# Substitutions in a nanobody against an anti-sigma factor antagonist

The target was the anti-sigma factor antagonist from Planotetraspora.

Target sequence: MELLNVTVEPAHQQVTVRVRGEIDIATADHLQHILDAALQEAQVSRLEVDMSGVRFMDCSGLRALLHAKERLEKDGGTITLVNLTPQVDRVLSILGFDHSLSHNLLDSKA

Starting nanobody, numbered sequentially along the chain: EVQLVESGGGVVQPGGSLRLSCVASRIISNLFAVAWYRQTPGNQRDWLATIFRRGGSFYADSVKGRFTVSRDNAKNTVYLQMNSLRPEDTALYYCRDLTRDYWGQGTLVTVSS

The predicted pose of the binder on its target:
């Protein structure tokens, strides 16, 4: 089982989760639970996810991050991904997401 | 200086139970999130369970149902209750402060007939 390594830093109205490892089917549930619990515990409107240690992410990983975004949106909150590696940045670009996980597609006909 | 100290390890028979403790130094007053890991020789550390300050907790599939994490905030202590122990649970067990990324020195658990 691949180790997903995270730290969780609460601050004023933000929590920062730093992720290291691969975010795939084996680890995505763990990440989703950490994000959910961190948001519930800190009761914040902003989530920053530091992706500098993430060399690989697939659709399972993206779904975990989108789950956190959906939760924040109910209260007008935001998610921001920072320090993306080239592979992660490419995955988001191909799927039409920006670093706030907003679906900013030019159109759906691609 | 910040230190985490694990205790409660020892030798038990298969099917037995142990309760591990993780006590933070008095410099760290509020542990926001604490996780338990274990390591066997030659392998990376495996995540087992995480608990947040208000008690929210979750577990790796390999220990779900057998291990329970809990905390006593007044004592700045996190516990890992391990039941139905198996020889495969033999490892060095660590706690980790997920905010400051500090690790304890570990406590050894040996499950042997």
């Amino acid at each position: 089982m691949e180790l997903l390594n995270v730290t969780v830093e609460p601050a004023h109205q933000q929590v920062t989760v730093r992720v290291r490892g691969e975010i795939d089917i084996a680890t995505a549930d763990h990440l989703q639970h950490i994000l959910d619990a961190a948001l519930q515990e800190a009761q914040v409107s902003r989530l920053e996810v530091d992706m500098s240690g993430v060399r690989f992410m697939d659709c399972s990983g993206l779904r975990a991050l989108l789950h956190a975004k959906e939760r924040l949106e109910k209260d007008g909150g935001t998610i921001t991904l920072v320090n993306l590696t080239p592979q992660v940045d490419r995955v988001l670009s191909i799927l039409g997401f920006d670093h706030s996980l907003s679906h900013n597609l030019l159109d759906s006909k691609a | 200086e910040v230190q985490l100290v694990e205790s409660g390890g020892g030798v038990v028979q298969p099917g037995g139970s142990l309760r591990l403790s993780c006590v933070a130094s008095r410099i760290i007053s509020n542990l926001f999130a604490v996780a338990w890991y274990r390591q066997t020789p030659g392998n990376q550390r495996d995540w087992l369970a995480t608990i947040f300050r208000r008690g929210g907790s979750f577990y790796a599939d390999s220990v779900k149902g057998r291990f329970t994490v809990s905390r006593d905030n007044a004592k700045n202590t996190v516990y890992l209750q391990m039941n139905s122990l198996r020889p495969e649970d033999t490892a060095l067990y660590y706690c980790r402060d997920l905010t400051r990324d500090y690790w304890g020195q570990g406590t050894l658990v040996t499950v042997s007939s």

All structures and binding outcomes described here were computed predictions rather than measurements.

## Step 1: Phe58Lys

Phe58Lys, in the binder's CDR2, scored far below the starting design, which remained the parent. Phe58 had rested against His30, His33 and Ile34 on a target helix, whereas the lysine variant could not be placed reliably on the target. A long, positively charged side chain probably suited this partly nonpolar patch poorly.

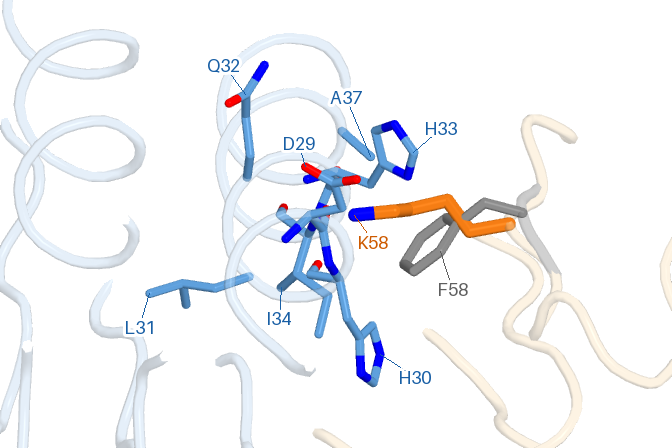
Phe58Lys laid onto the parent's pose near target His30, His33 and Ile34, with the old side chain gray, the new one orange and target residues blue. These views use one predicted model apiece and draw its polar contacts as dashes; the description keeps to bonds found in a majority of the models.

## Step 2: Leu98Tyr

The CDR3 substitution Leu98Tyr was predicted to impair binding severely. Leu98 had formed a backbone-to-backbone hydrogen bond with Val8 on a target strand. Tyrosine has the same backbone groups, yet no dependable complex emerged, suggesting that its ring was hard to accommodate beside the strand.

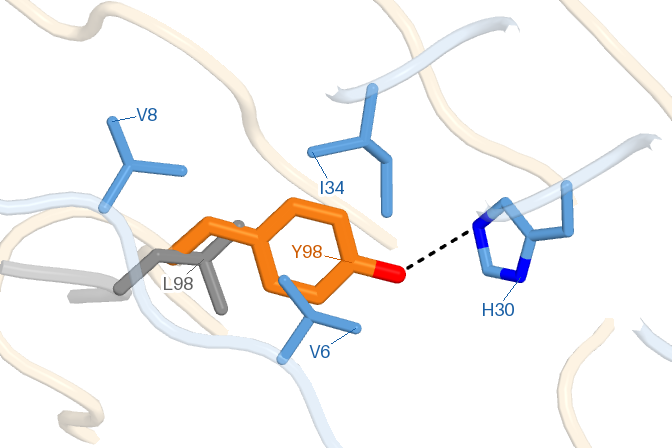
Leu98Tyr with target Val6, Val8, His30 and Ile34.

## Step 3: Arg96Ser

With Arg96Ser in CDR3, the nanobody was predicted to bind far worse. Arg96 had donated a hydrogen bond to target Asn5, and the variant's position on the target was uncertain. Serine can also form hydrogen bonds, but it was probably too short to span this gap.

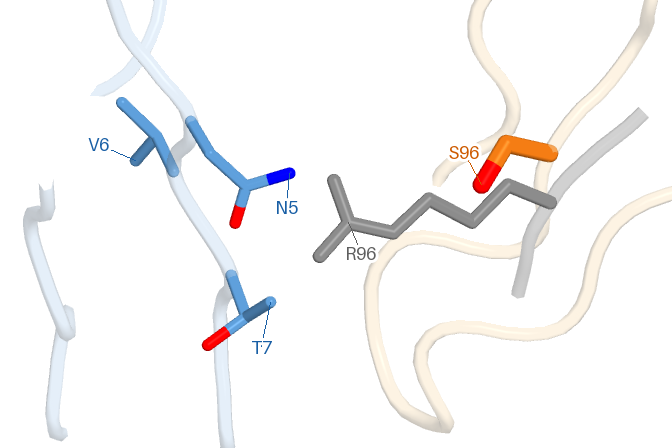
Arg96Ser beside target Asn5, Val6 and Thr7.

## Step 4: Phe32Val

Phe32Val, in CDR1, was predicted to destabilize the complex greatly. The phenylalanine ring had touched Val8 and Pro10 on the target's strand as well as Glu41 and Ala42 around the end of the helix. The variant had no well-defined binding mode, plausibly because valine was too small to bridge these surfaces.

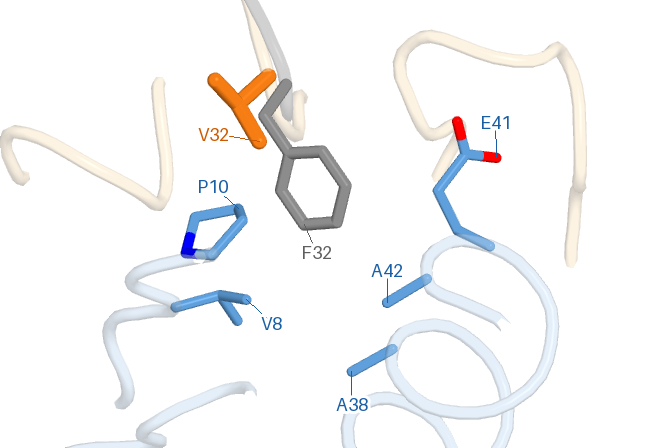
Phe32Val among target Val8, Pro10, Glu41 and Ala42.

## Step 5: Phe58Pro

Phe58Pro scored about level with the parent and was not kept. Proline lay against target His33 and Ala37, giving up the phenylalanine's contacts with His30 and Ile34. The binder's framework residue Trp47 picked up Ile34, which may have offset the loss. An aromatic ring thus appeared dispensable at position 58.

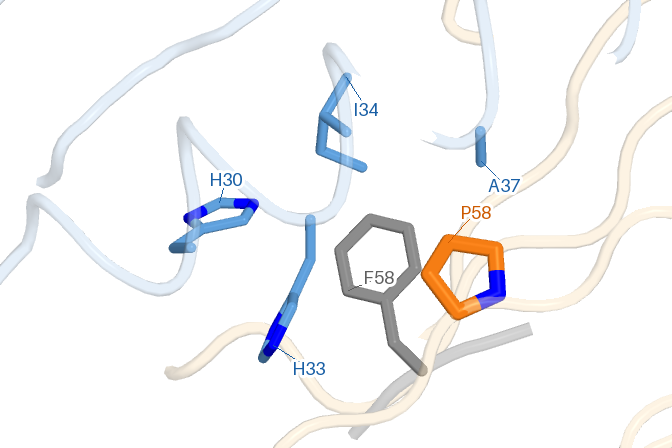
Phe58Pro with target His30, His33, Ile34 and Ala37.

## Step 6: Leu98Met

Predicted binding was essentially unchanged by Leu98Met, so leucine stayed. The backbone hydrogen bond to target Val8 persisted, and binder Thr99 gained packing against that same valine. Methionine, flexible and close to leucine in size, apparently fitted where tyrosine had not.

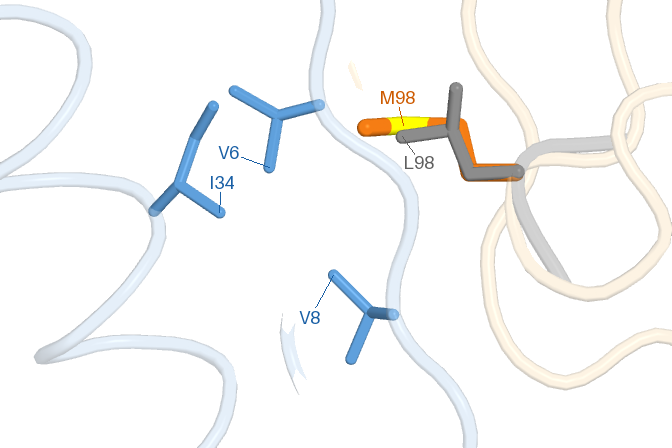
Leu98Met near target Val6, Val8 and Ile34.

## Step 7: Thr99Tyr

The CDR3 variant Thr99Tyr scored far below the parent. Thr99 had hydrogen-bonded to the backbone of target Val8 and leaned on Glu9, but tyrosine yielded no trustworthy arrangement. Both residues carry a hydroxyl, although tyrosine holds it much farther out, probably beyond the position this bond required.

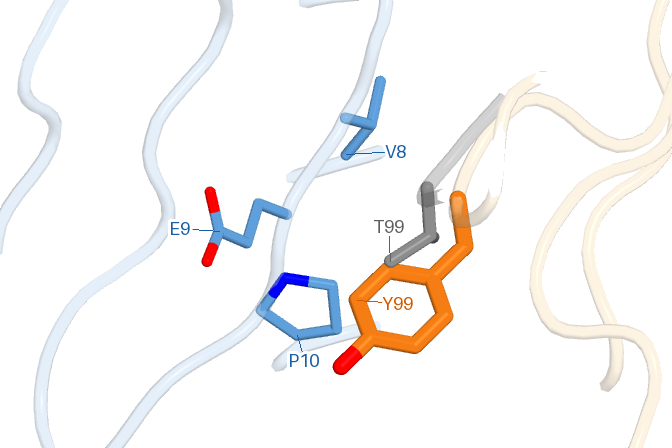
Thr99Tyr beside target Val8, Glu9 and Pro10.

## Step 8: Phe58Leu

Phe58Leu was predicted to improve binding, and this variant became the parent. Leucine retained the contacts with target His33 and Ile34 while exchanging His30 for Ala37. Its branched aliphatic side chain may have matched the nonpolar surface of Ile34 and Ala37 better than a flat ring did.

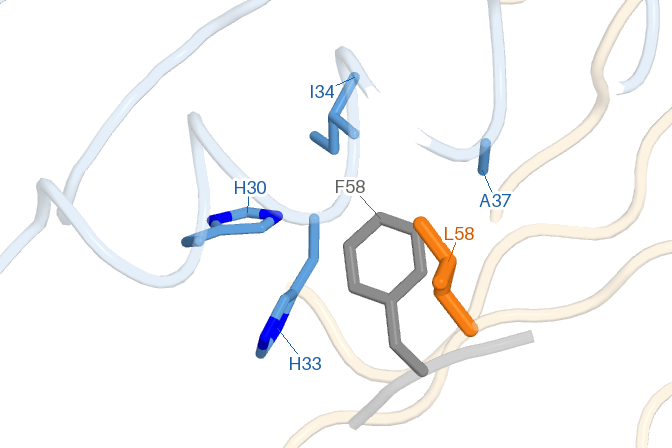
Phe58Leu with target His30, His33, Ile34 and Ala37.

## Step 9: Phe32Tyr

The Phe32Tyr variant was predicted to bind worse than the new parent. Its ring still met target Val8, Pro10 and Glu41, but no longer Ala42. The added hydroxyl may have displaced the ring or been costly to bury in this largely nonpolar site.

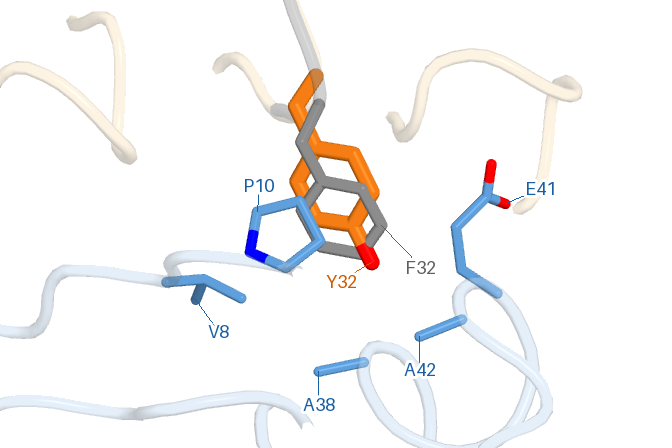
Phe32Tyr among target Val8, Pro10, Glu41 and Ala42.

## Step 10: Arg54His

In CDR2, Arg54His was predicted to destabilize the complex severely. The parent's Arg54 had hydrogen-bonded through its backbone to target Glu41, and had both touched and hydrogen-bonded to Gln43. Histidine is shorter and mostly uncharged, so it may have lost both the reach to Gln43 and an attraction to Glu41, though no reliable structure was available to confirm this.

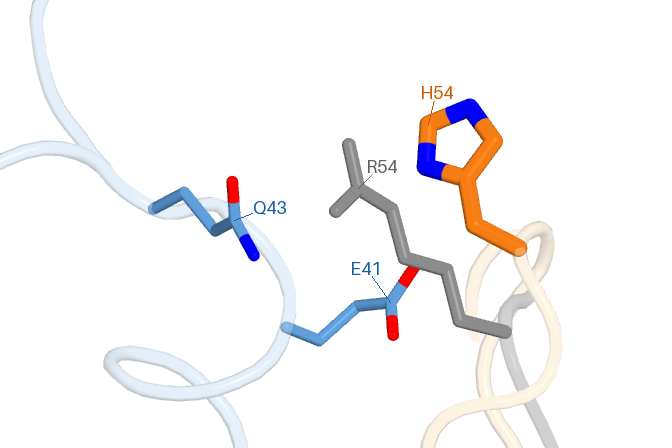
Arg54His near target Glu41 and Gln43.

## Step 11: Leu58Ser

Leu58Ser scored on a par with the parent, which kept its leucine. Serine gave up target Ile34 and Ala37 but stayed against His33 and hydrogen-bonded to its backbone. Elsewhere, binder Trp47 reached target His33 and binder Phe52 reached Val8, while Phe32 lost its contact with Ala42. These gains and losses seemed to balance, suggesting that neighbors could compensate for a small residue at 58.

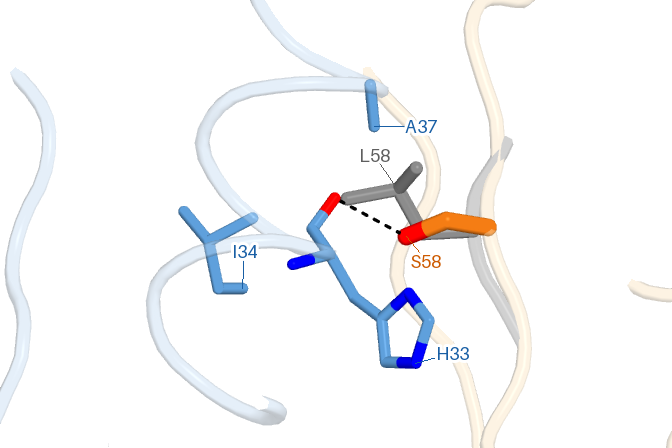
Leu58Ser with target His33, Ile34 and Ala37, the parent laid onto the variant's pose.

## Step 12: Gly56Thr

Gly56Thr, in CDR2, was predicted to improve binding greatly and was carried forward alongside Leu58. Glycine had offered only a backbone hydrogen bond to target Glu41. Threonine preserved it, packed against Ala37 and Glu41, and added side-chain hydrogen bonds to Gln40 and Glu41. Its combination of a methyl and a hydroxyl probably suited this stretch of helix, where a small nonpolar residue adjoined polar ones.

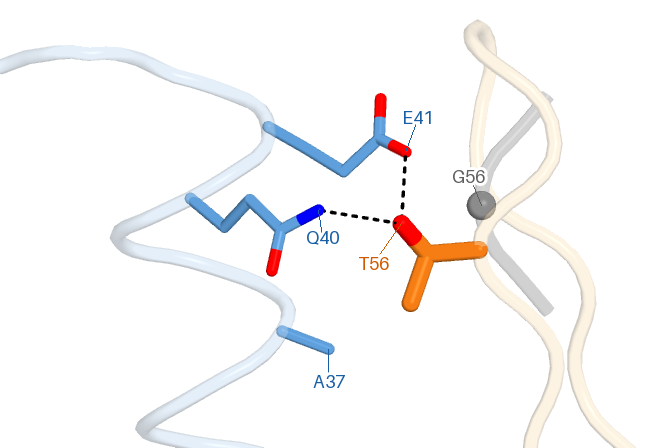
Gly56Thr beside target Ala37, Gln40 and Glu41.

## Step 13: Leu98Glu

Leu98Glu scored below the parent and was not adopted in this step. The backbone hydrogen bond with target Val8 remained, so the contacts did not explain the decline. One possibility was the cost of bringing a charge near the target's nonpolar Val6 and Val8.

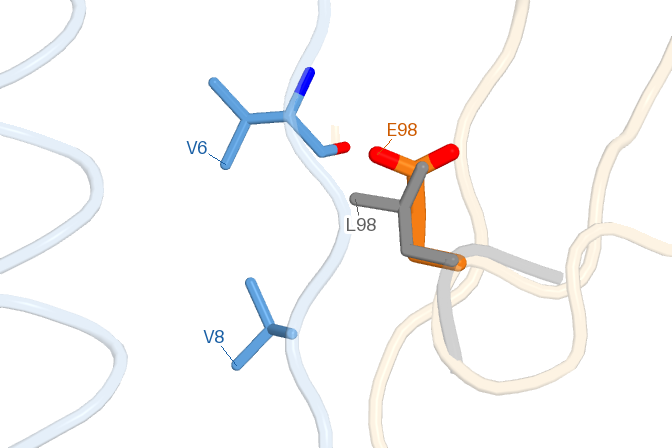
Leu98Glu near target Val6 and Val8.

## Step 14: Leu58Gly/Leu98Glu

Together, Leu58Gly/Leu98Glu were predicted to stabilize the complex, and both entered the parent. Where leucine had covered target His33, Ile34 and Ala37, glycine only grazed Ala37. Glu98 kept the backbone bond to Val8.

The binder's framework gained contacts: Trp47 with target His33, Gln44 with Leu3, and Arg45 with Met1 through a backbone-to-backbone hydrogen bond. Meanwhile, binder Phe32 lost target Ala42, and Thr56 lost its backbone bond to Glu41.

This variant differed from that of step 13 only at position 58, so the gain could be assigned to Leu58Gly, at least with Glu98 present. Removing the side chain may have let the framework settle closer to the target.

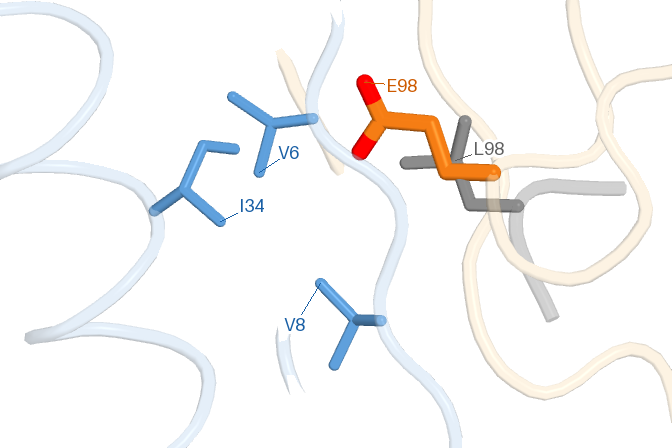
The Leu98Glu substitution of the pair, with target Val6, Val8 and Ile34.

## Step 15: Gly58Leu/Tyr59Phe

The CDR2 double variant Gly58Leu/Tyr59Phe was predicted to bind much worse than the parent. Leucine recovered its contacts with target His33, Ile34 and Ala37. Tyr59 had brushed His33, whereas Phe59 made no consistent contact. Binder Phe32 regained target Ala42 and Arg54 engaged Gln43, but Trp47 lost His33 and Ile34, and binder Thr50 also lost Ile34.

Leucine may therefore have held its neighbors away from the helix, in line with steps 13 and 14. Tyr59Phe was not tested alone, and its share of the decline remained unclear.

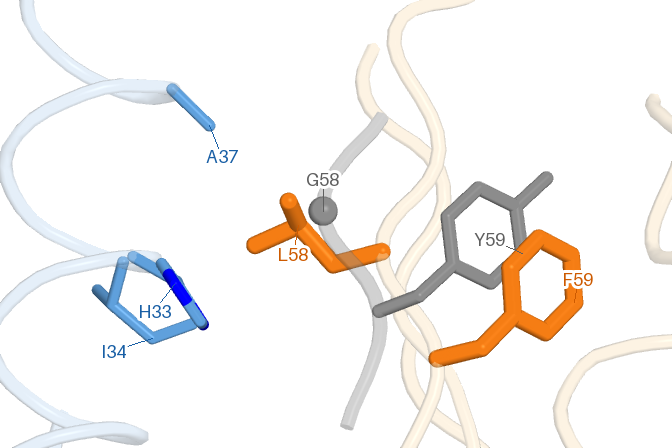
Gly58Leu/Tyr59Phe with target His33, Ile34 and Ala37.

## Step 16: Phe32Leu

Phe32Leu was predicted to impair binding heavily, leaving the parent in place. Phenylalanine had spanned target Val8, Pro10 and Glu41, but leucine reached only Pro10. Binder Arg53 also lost its backbone hydrogen bond to target Glu41, and Thr99 its packing against Glu9. As with valine, hydrophobicity alone seemed insufficient without the breadth of the ring.

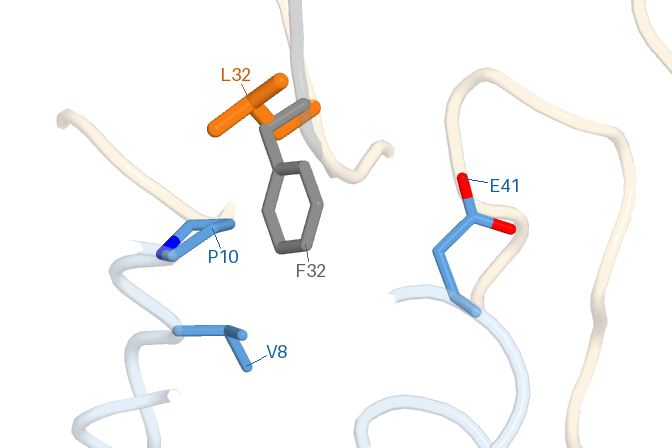
Phe32Leu among target Val8, Pro10 and Glu41.

## The resulting design and what the target favored

The best design was that of step 14, which scored far above the start and differed from it by Gly56Thr/Phe58Gly/Leu98Glu. Its interface was predicted with confidence.

Final sequence: EVQLVESGGGVVQPGGSLRLSCVASRIISNLFAVAWYRQTPGNQRDWLATIFRRGTSGYADSVKGRFTVSRDNAKNTVYLQMNSLRPEDTALYYCRDETRDYWGQGTLVTVSS

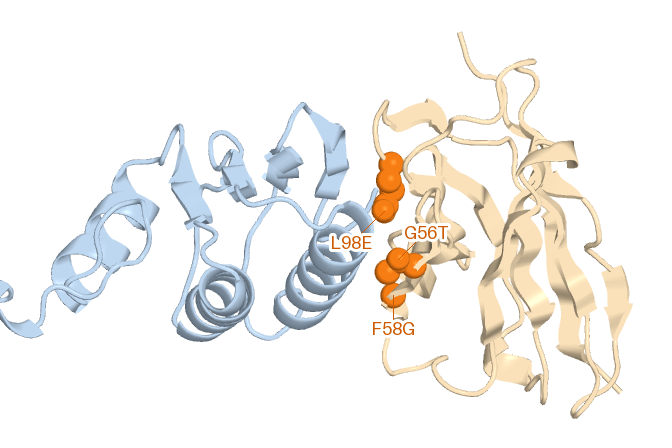
The whole final complex, with the target pale blue, the binder pale orange and side chains that differ from the start as orange spheres.

Between the target's strand and helix, the predictions favored a plain aromatic ring at binder position 32. Phenylalanine outscored tyrosine and stood far above valine and leucine. Binder Phe52 bridged the same two elements, although it was never varied.

Along the strand, the predictions favored a long hydrogen-bond donor at binder position 96, where arginine reached target Asn5 and the Val6 backbone, and a short hydroxyl-bearing residue at 99. Position 98 bonded through its backbone and accepted leucine or methionine about equally. Glutamate was carried along with Gly58 but was unfavorable as a single substitution.

Along the helix, the predictions favored threonine at binder position 56, for both packing and hydrogen bonding, and arginine at 54 near target Glu41. Position 58 tolerated several uncharged residues, but in the final background glycine outscored leucine, apparently by leaving room for binder Trp47 and Thr50 to cover the helix.

The changes to avoid, according to these predictions, were replacing Phe32 with smaller or more polar residues, shortening Arg54 or Arg96, placing lysine at 58, and introducing a bulky tyrosine at 98 or 99.